The target is transcription elongation factor GreA from the Patescibacteria group.

Target sequence: MDDNTHYLSKESLEDLKKEQETLRNTSIPEIAKRIDEAKQQGDLSENAEYHQAREDMAWAQGRVQELEQIINNAKIIVKQNTGTVSVGSTIQVEVNNKVKQYTIVGPQEINPAKGLISNESPLGEAFIGRTAGDVVEVKTPSGPTKYKIIEVK

Starting binder sequence: EEDEEEIEEALAKVEMMPAPYSGLYVEMFSTQFKLRRLIKRAKKKGDKKKARRVKRVLRLNRRAYKKQIRLDRALAAQ

Co-folded model of the target and the binder:
Amino acid sequence: MDDNTHYLSKESLEDLKKEQETLRNTSIPEIAKRIDEAKQQGDLSENAEYHQAREDMAWAQGRVQELEQIINNAKIIVKQNTGTVSVGSTIQVEVNNKVKQYTIVGPQEINPAKGLISNESPLGEAFIGRTAGDVVEVKTPSGPTKYKIIEVK
Amino acid sequence: EEDEEEIEEALAKVEMMPAPYSGLYVEMFSTQFKLRRLIKRAKKKGDKKKARRVKRVLRLNRRAYKKQIRLDRALAAQ
Repeated sequence: MDDNTHYLSKESLEDLKKEQETLRNTSIPEIAKRIDEAKQQGDLSENAEYHQAREDMAWAQGRVQELEQIINNAKIIVKQNTGTVSVGSTIQVEVNNKVKQYTIVGPQEINPAKGLISNESPLGEAFIGRTAGDVVEVKTPSGPTKYKIIEVK
Repeated sequence: EEDEEEIEEALAKVEMMPAPYSGLYVEMFSTQFKLRRLIKRAKKKGDKKKARRVKRVLRLNRRAYKKQIRLDRALAAQ
């Protein structure tokens, strides 16, 4: 059960592919030219433009690699969206590359160990009114966290 | 002129950094490319004041995007 599957809409996947193409075909070649031009100016150890270009290359290549992993392990969300999240809804979400299930309940029915979260909590409130494919950002005790809604039942 | 529009656009992005989204890397590199072209052009014309101003904008722009990307990655890791 340990896989790095990423659940995406078709549109999101195409956007990621487009980003990867732009990085590969435009951004990285331009950064490579900056590296070449900086090398031609001599003393590289004190060349701020050279060091900035090297840093930018690392950022760009790292993002391309990250995108390749996401794209290669993507699964398209194909389940029919039957409605919006409301009190009583059970949802499946992706968070930190794991799938979790929550049921939105009133405050007196809370049971976090069984995935029953309050519609009045920050997490439950962020999900109300959303549909499958939505990504929501929620401030949690461990910091801001992104949840992608896979399915609403 | 055209140069001033690009400089003001880059400054607006520093002050009104858009919400995290998948295009942050591409937007960062595209904006920096435009600013570096302006710096090169200003140096060719001998306009040292303009070159210094655009370099400052570039530094601010780089800082803002990197901060936002680090935040986005921290959110994704939680």

Every structure and every change in binding described here is a computed prediction, not a measurement.

## Design 1: Q32→R, R73→N and A77→S

In the starting binder, our first incumbent, Q32 grazes the target's D56, R73 forms a salt bridge with the target's E66, and A77 makes no consistent contact. If the binder is given Q32→R, R73→N and A77→S, it is predicted to bind worse, so the incumbent stays.

The binder adopts a different pose, with R32 brushing the target's Q61, N73 hydrogen-bonding to its R54 and S77 still unengaged. Losing the salt bridge may contribute, but the three substitutions cannot be separated.

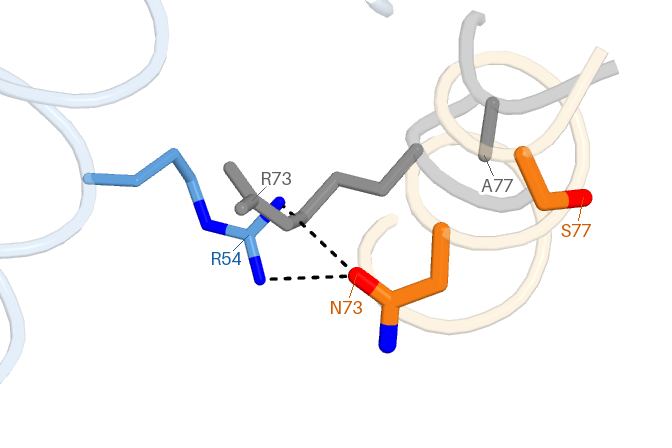
R73→N and A77→S with target R54, the old binder overlaid on the new pose; old side chains are gray, new ones orange and target residues blue. Here and below, any dashes link polar atoms that lie close in one sampled model; the discussion ignores those that don't recur across predictions.

## Design 2: I69→F

I69, on the binder's third helix, rests against the target's W59. With I69→F, predicted binding goes down sharply, and we keep the isoleucine.

F69 still lies against W59, so the contacts alone do not explain the loss. The binder's Y25, K66 and R70 also gather around that tryptophan, and I suspect a rigid ring is hard to fit among them.

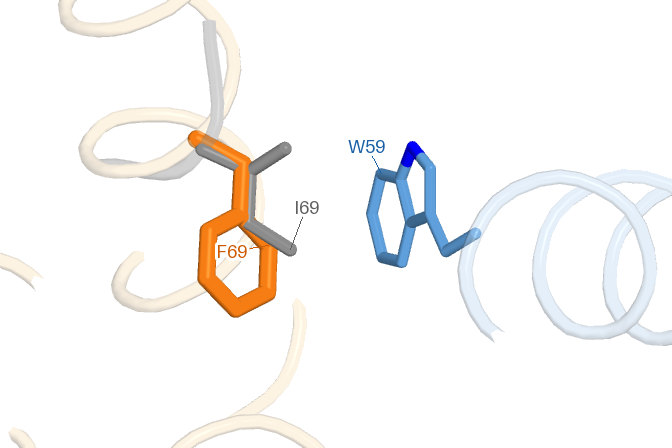
I69→F with target W59, the old binder overlaid on the new pose.

## Design 3: R36→Y

R36, on the binder's second helix, hydrogen-bonds to the target's Q52 and lies against its R34, bringing like charges together. What R36→Y produces is essentially unaltered predicted binding, and the incumbent stands.

Y36 keeps the contact with R34 without the repulsion. The binder's R62 takes over hydrogen bonding to Q52 but loses its salt bridge to the target's E55, while the binder's Q32 gains a hydrogen bond to R34. These gains and losses plausibly cancel.

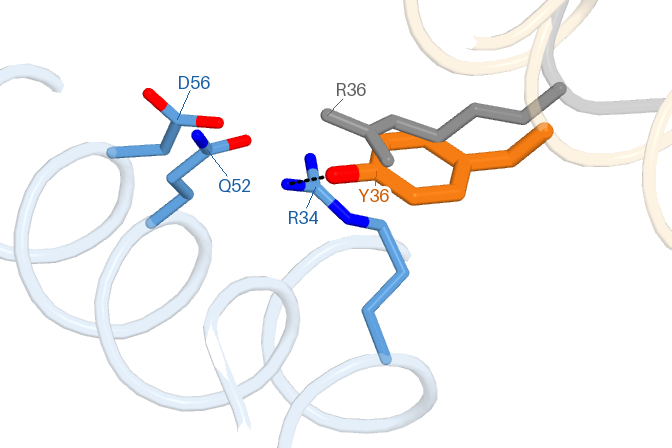
R36→Y with target R34, Q52 and D56.

## Design 4: K66→L

K66, on the binder's third helix, lies along the target's W59 and forms a salt bridge with its E55. K66→L is expected to weaken the complex, and is not kept.

Leucine still contacts W59 but cannot pair with E55. The binder's R62 is no longer close to the like-charged target R34, though that is apparently too little compensation. Lysine probably suits this spot because it offers both a hydrocarbon stem for the ring and a charge for the acid.

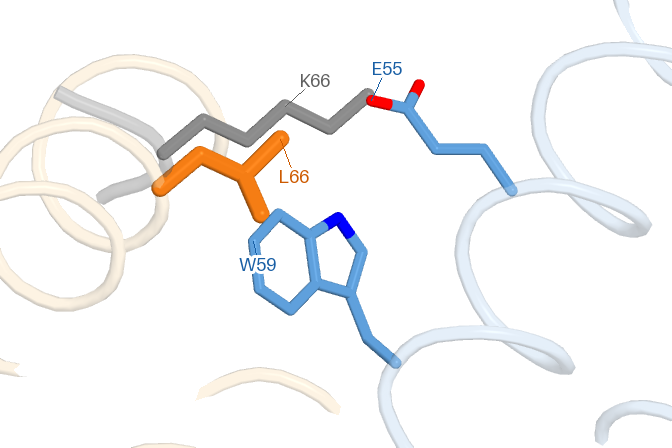
K66→L with target E55 and W59.

## Design 5: Y21→L

Y21, on the binder's second helix, has no persistent contact with the target. In the Y21→L mutant, predicted binding is enhanced, and this design becomes the incumbent.

L21 makes light contact with the target's R63, P107, Q108 and I110. The smaller, nonpolar side chain may settle against this edge of the site more easily than tyrosine does, although such slight contacts give only a tentative explanation.

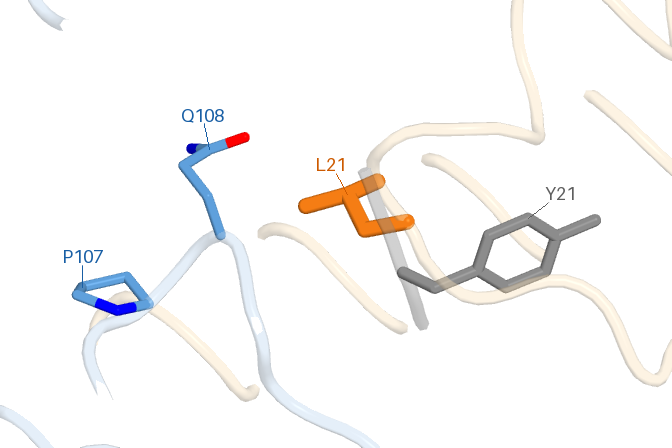
Y21→L with target P107 and Q108.

## Design 6: Y25→L

Y25, on the binder's second helix, sits against the target's W59 and R63. On making Y25→L, modelled binding deteriorates greatly against the incumbent, which we retain.

The variant cannot be placed reliably on the target, so there are no new contacts to read. A broad aromatic face suits both a tryptophan and an arginine, and leucine presumably cannot stand in for it.

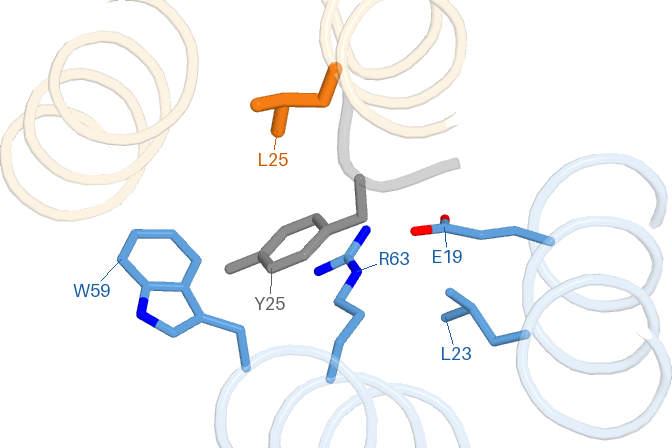
Y25→L overlaid on the incumbent's pose, with target E19, L23, W59 and R63.

## Design 7: Y25→L, F29→L and F33→E

These aromatics line one face of the binder's second helix. Y25 meets the target's W59 and R63, F29 nestles among its L23, S27, I31, D56 and A60, and F33 lies against its E30. Given Y25→L, F29→L and F33→E together, the binder is expected to bind far worse, and none is carried forward.

Again no trustworthy pose emerges. Y25→L does that much by itself, so we learn little about the other two, though a glutamate beside E30 should be electrostatically unfavorable.

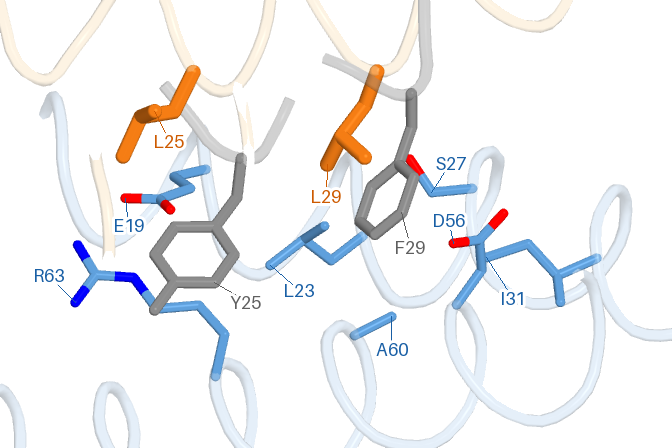
F29→L and Y25→L overlaid on the incumbent's pose, with target E19, L23, S27, I31, D56, A60 and R63.

## Design 8: F29→L

Here the binder's F29 changes alone, in the largely nonpolar pocket formed by the target's L23, S27, I31, D56 and A60. Predicted binding with F29→L goes down steeply, so phenylalanine stays.

L29 reaches I31 and D56 but loses L23, S27 and A60. Being hydrophobic is apparently not enough; the side chain seems to need the ring's length and breadth to span the pocket.

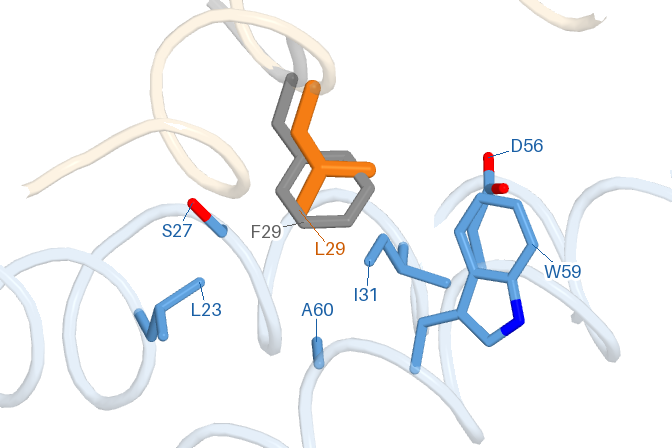
F29→L with target L23, S27, I31, D56, W59 and A60.

## Design 9: F29→M, I69→V and L75→V

The binder's F29 occupies that same pocket, I69 leans on the target's W59, and L75 skims its I110 and P112. What F29→M, I69→V and L75→V produce is much weaker predicted binding, leaving the incumbent in place.

The model finds no dependable arrangement for the complex. Each substitution trims a hydrophobic side chain, so poorer packing is a reasonable guess. Losing the ring at 29 is a suspect after Design 8, but no single substitution is isolated here.

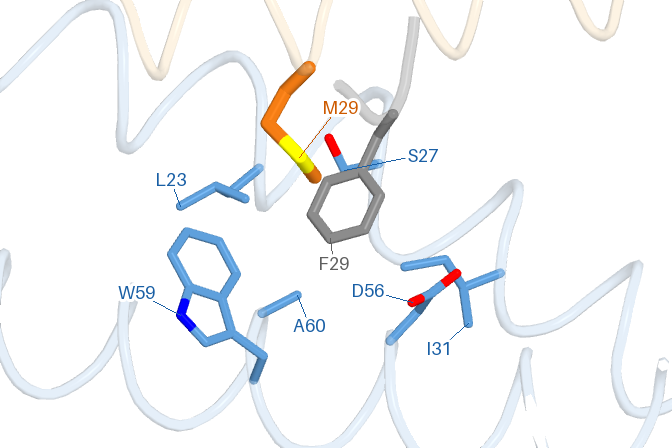
F29→M with target L23, S27, I31, D56, W59 and A60.

## Design 10: R36→E

In the incumbent, the binder's R36 lies against the target's like-charged R34, forms a salt bridge with E49 and hydrogen-bonds to Q52. R36→E is expected to weaken the complex severely, and is discarded.

The pose becomes too uncertain to interpret. Glutamate might pair with R34, but it would also face the target's acidic E49 and D56. Since neutral tyrosine is tolerated here, the trouble is more likely the added negative charge than the missing arginine.

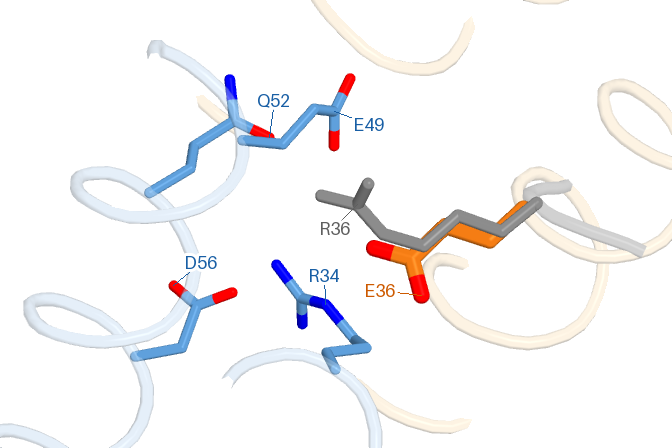
R36→E overlaid on the incumbent's pose, with target R34, E49, Q52 and D56.

## Design 11: F29→Y

The binder's F29 has its ring enclosed by the target's L23, S27, I31, D56 and A60. The F29→Y mutant shows diminished binding in the prediction, and the incumbent is unchanged.

Y29 keeps all those neighbors and adds hydrogen bonds to the backbone of D56 and A60. These may not repay the cost of stripping water from a hydroxyl and fitting it into a snug pocket. The loss is milder than with leucine, consistent with the ring itself mattering.

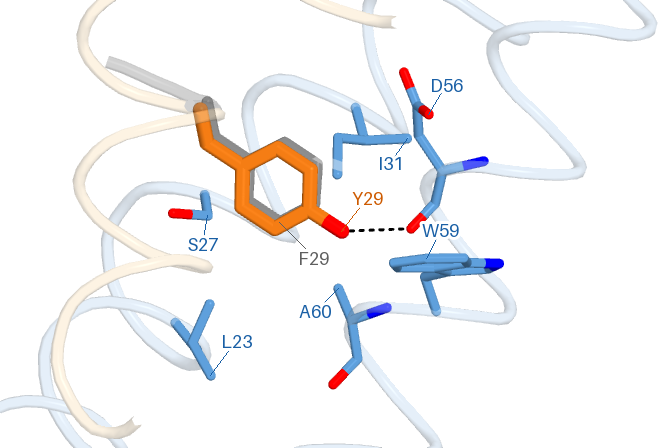
F29→Y with target L23, S27, I31, D56, W59 and A60.

## Design 12: F33→W

F33, one turn further along the binder's second helix, rests on the target's E30. With F33→W, computed binding holds about steady, so the incumbent is not displaced.

W33 rests on E30 too and finds no new partner. This position seems to have room for a larger ring, but nothing for the extra surface to grip.

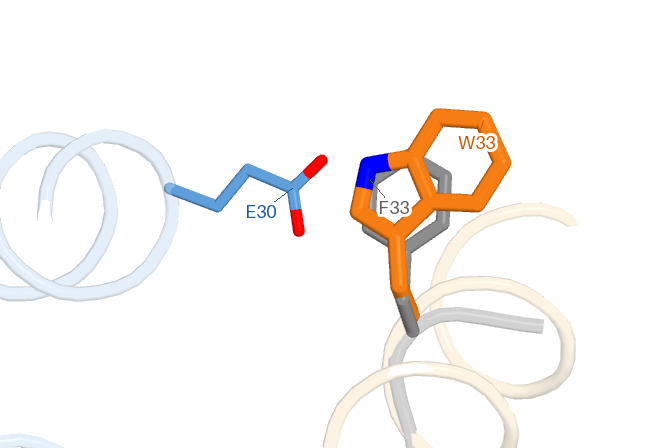
F33→W with target E30.

## Design 13: Q32→Y

Q32, on the binder's second helix, makes only glancing contact with the target's R34 and D56. If the binder is given Q32→Y, it is predicted to bind much worse, and we keep the incumbent.

No convincing pose is obtained, so the cause is uncertain. A lightly engaged residue need not have space around it, and a bulky ring here could hold the helix away from the target.

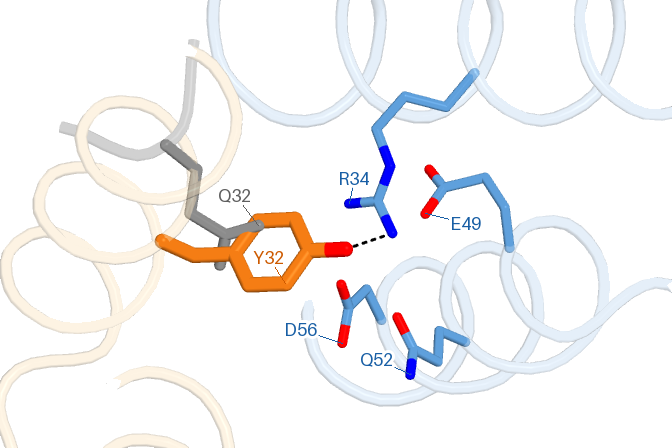
Q32→Y with target R34, E49, Q52 and D56.

## Design 14: E1→D, Q32→A and R36→Y

The binder's N-terminal E1 has no regular contact, Q32 grazes the target's R34 and D56, and R36 engages its R34, E49 and Q52. With E1→D, Q32→A and R36→Y, predicted binding goes up, and all three pass into the new incumbent.

D1 remains unengaged, and A32 still grazes R34 and D56. Y36 lies against the target's R34 and E37 and hydrogen-bonds to E37. The binder's F29 now also reaches the target's W59, and its F33 reaches the target's K33 and R34. Perhaps a small residue at 32 lets the aromatic face seat more closely. R36→Y alone made little difference in the starting binder, however, and the credit belongs to the combination.

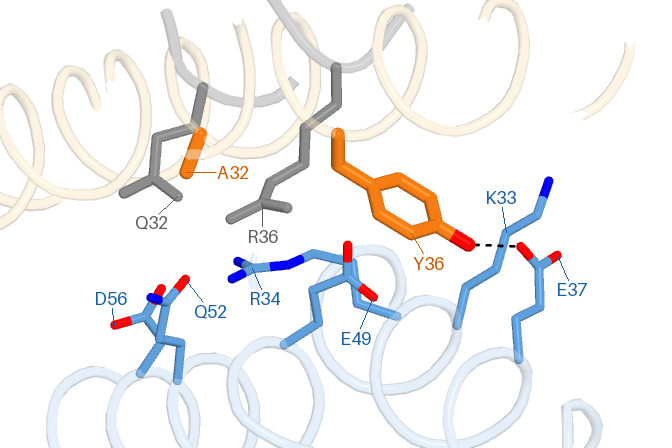
R36→Y and Q32→A with target K33, R34, E37, E49, Q52 and D56.

## Design 15: D72→K

D72, on the binder's third helix, sits at the fringe of the target's I110 and P112. D72→K produces much the same predicted binding, and is not adopted.

K72 and the binder's L75 both settle against I110. Meanwhile, the binder's F33 loses the target's K33, and the binder's R37 comes close to that like-charged lysine. The changes may offset one another, and neither charge appears to be favored at 72.

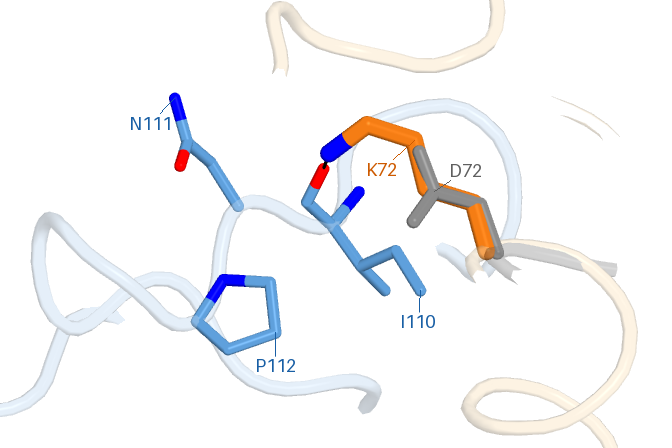
D72→K with target I110, N111 and P112.

## Design 16: V14→I

V14 belongs to the binder's first helix and has no lasting contact with the target. V14→I is expected to strengthen the complex, and this design takes over as incumbent.

I14 does not engage the target either, and a salt bridge between the binder's K43 and the target's E49 is lost, so the contacts do not account for the gain. The extra methylene may improve packing within the binder, but that is conjecture.

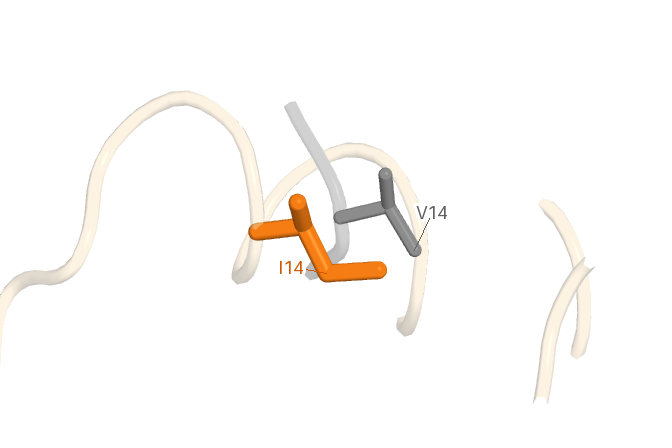
V14→I, with no target residue near enough to be drawn.

## Design 17: Y25→H, F33→Y and Q78→R

The binder's Y25 lies against the target's W59 and R63, F33 covers its E30, K33 and R34, and the C-terminal Q78 brushes its E120. In the mutant carrying Y25→H, F33→Y and Q78→R, predicted binding is greatly diminished, and the incumbent stays.

H25 keeps R63 but loses W59, Y33 loses K33, and R78 still only brushes E120. The binder's Y65 gains contact with W59 as its R70 lets go. Also gone are the salt bridge from binder K66 to target D56 and the backbone hydrogen bond from binder S22 to target Q108. Given Design 6, I suspect the smaller residue at 25, but this design does not isolate it.

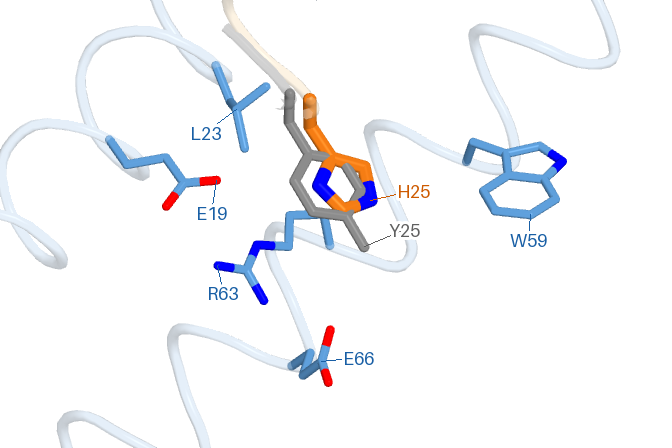
Y25→H with target E19, L23, W59, R63 and E66.

## Design 18: A76→F

A76, near the end of the binder's third helix, sits against the target's P107. Under A76→F, modelled binding deteriorates sharply against the incumbent, so alanine remains.

The pose shifts, and F76 meets the target's P112, I117 and L123 instead. The binder's L21 loses its contact with the target's Q108, and its S22 loses the backbone hydrogen bond to the same residue. The ring probably cannot fit against P107, and reaches its new hydrophobic partners only by pulling the binder out of register.

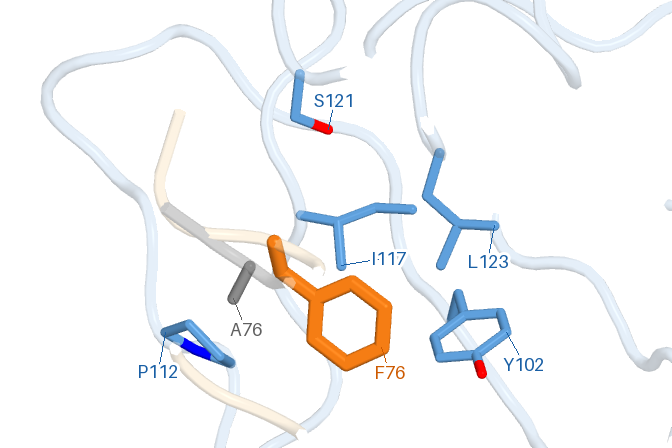
A76→F with target Y102, P112, I117, S121 and L123, the old binder overlaid on the new pose.

## Design 19: S22→G

S22, early in the binder's second helix, makes a backbone-to-backbone hydrogen bond with the target's Q108. If the binder is given S22→G, it is predicted to bind worse, and the incumbent holds.

G22 only skims the target's E19 and R63, and the bond to Q108 is gone. Glycine has the same backbone groups, so the effect is presumably indirect, with its flexibility loosening the geometry that the bond needs.

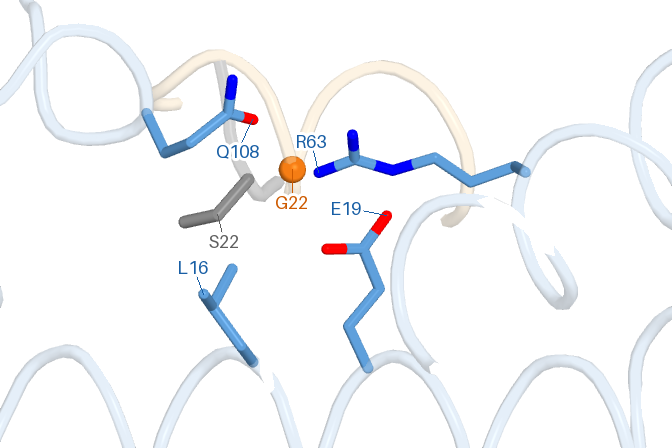
S22→G with target L16, E19, R63 and Q108.

## What GreA wants from a binder

The best design overall is Design 16, which carries E1→D, V14→I, Y21→L, Q32→A and R36→Y. It is predicted to bind far better than the starting binder, with a confidently modelled interface.

Final binder sequence: DEDEEEIEEALAKIEMMPAPLSGLYVEMFSTAFKLYRLIKRAKKKGDKKKARRVKRVLRLNRRAYKKQIRLDRALAAQ

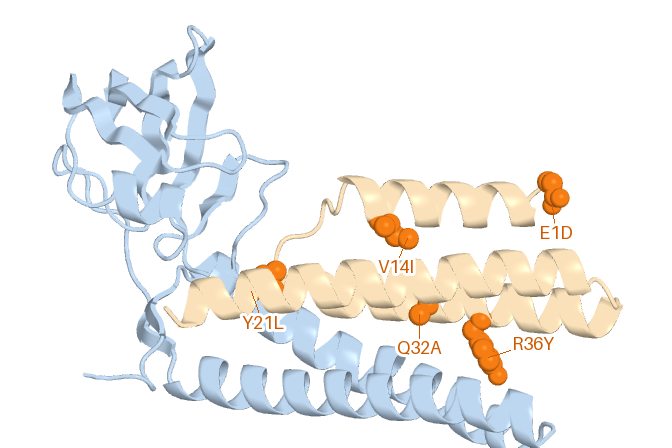
The whole final complex, with the target pale blue, the binder pale orange and the side chains that differ from the start as orange spheres.

The predictions favor an aromatic face on the binder's second helix. They call for tyrosine at 25, against the target's W59 and R63, and phenylalanine at 29, in the pocket lined by L23, I31 and A60. Position 33, over the target's E30, accepts either phenylalanine or tryptophan. Alanine at 32 with tyrosine at 36, beside the target's R34 and E37, is favored as part of a combination.

On the third helix, the predictions favor isoleucine at 69 against the target's W59, and lysine at 66, which both contacts that ring and pairs with E55 and D56. The binder's K40, R62 and R73 supply further salt bridges to the target's acidic residues, though none was tested alone. Near the target's P107 and Q108, the preferred residues are leucine at 21, serine at 22 and a small alanine at 76. Away from the interface, isoleucine is favored at 14.

The predictions argue against shrinking the rings at 25 or 29, adding a hydroxyl at 29, introducing bulky aromatics at 32, 69 or 76, and placing an acid at 36, leucine at 66 or glycine at 22.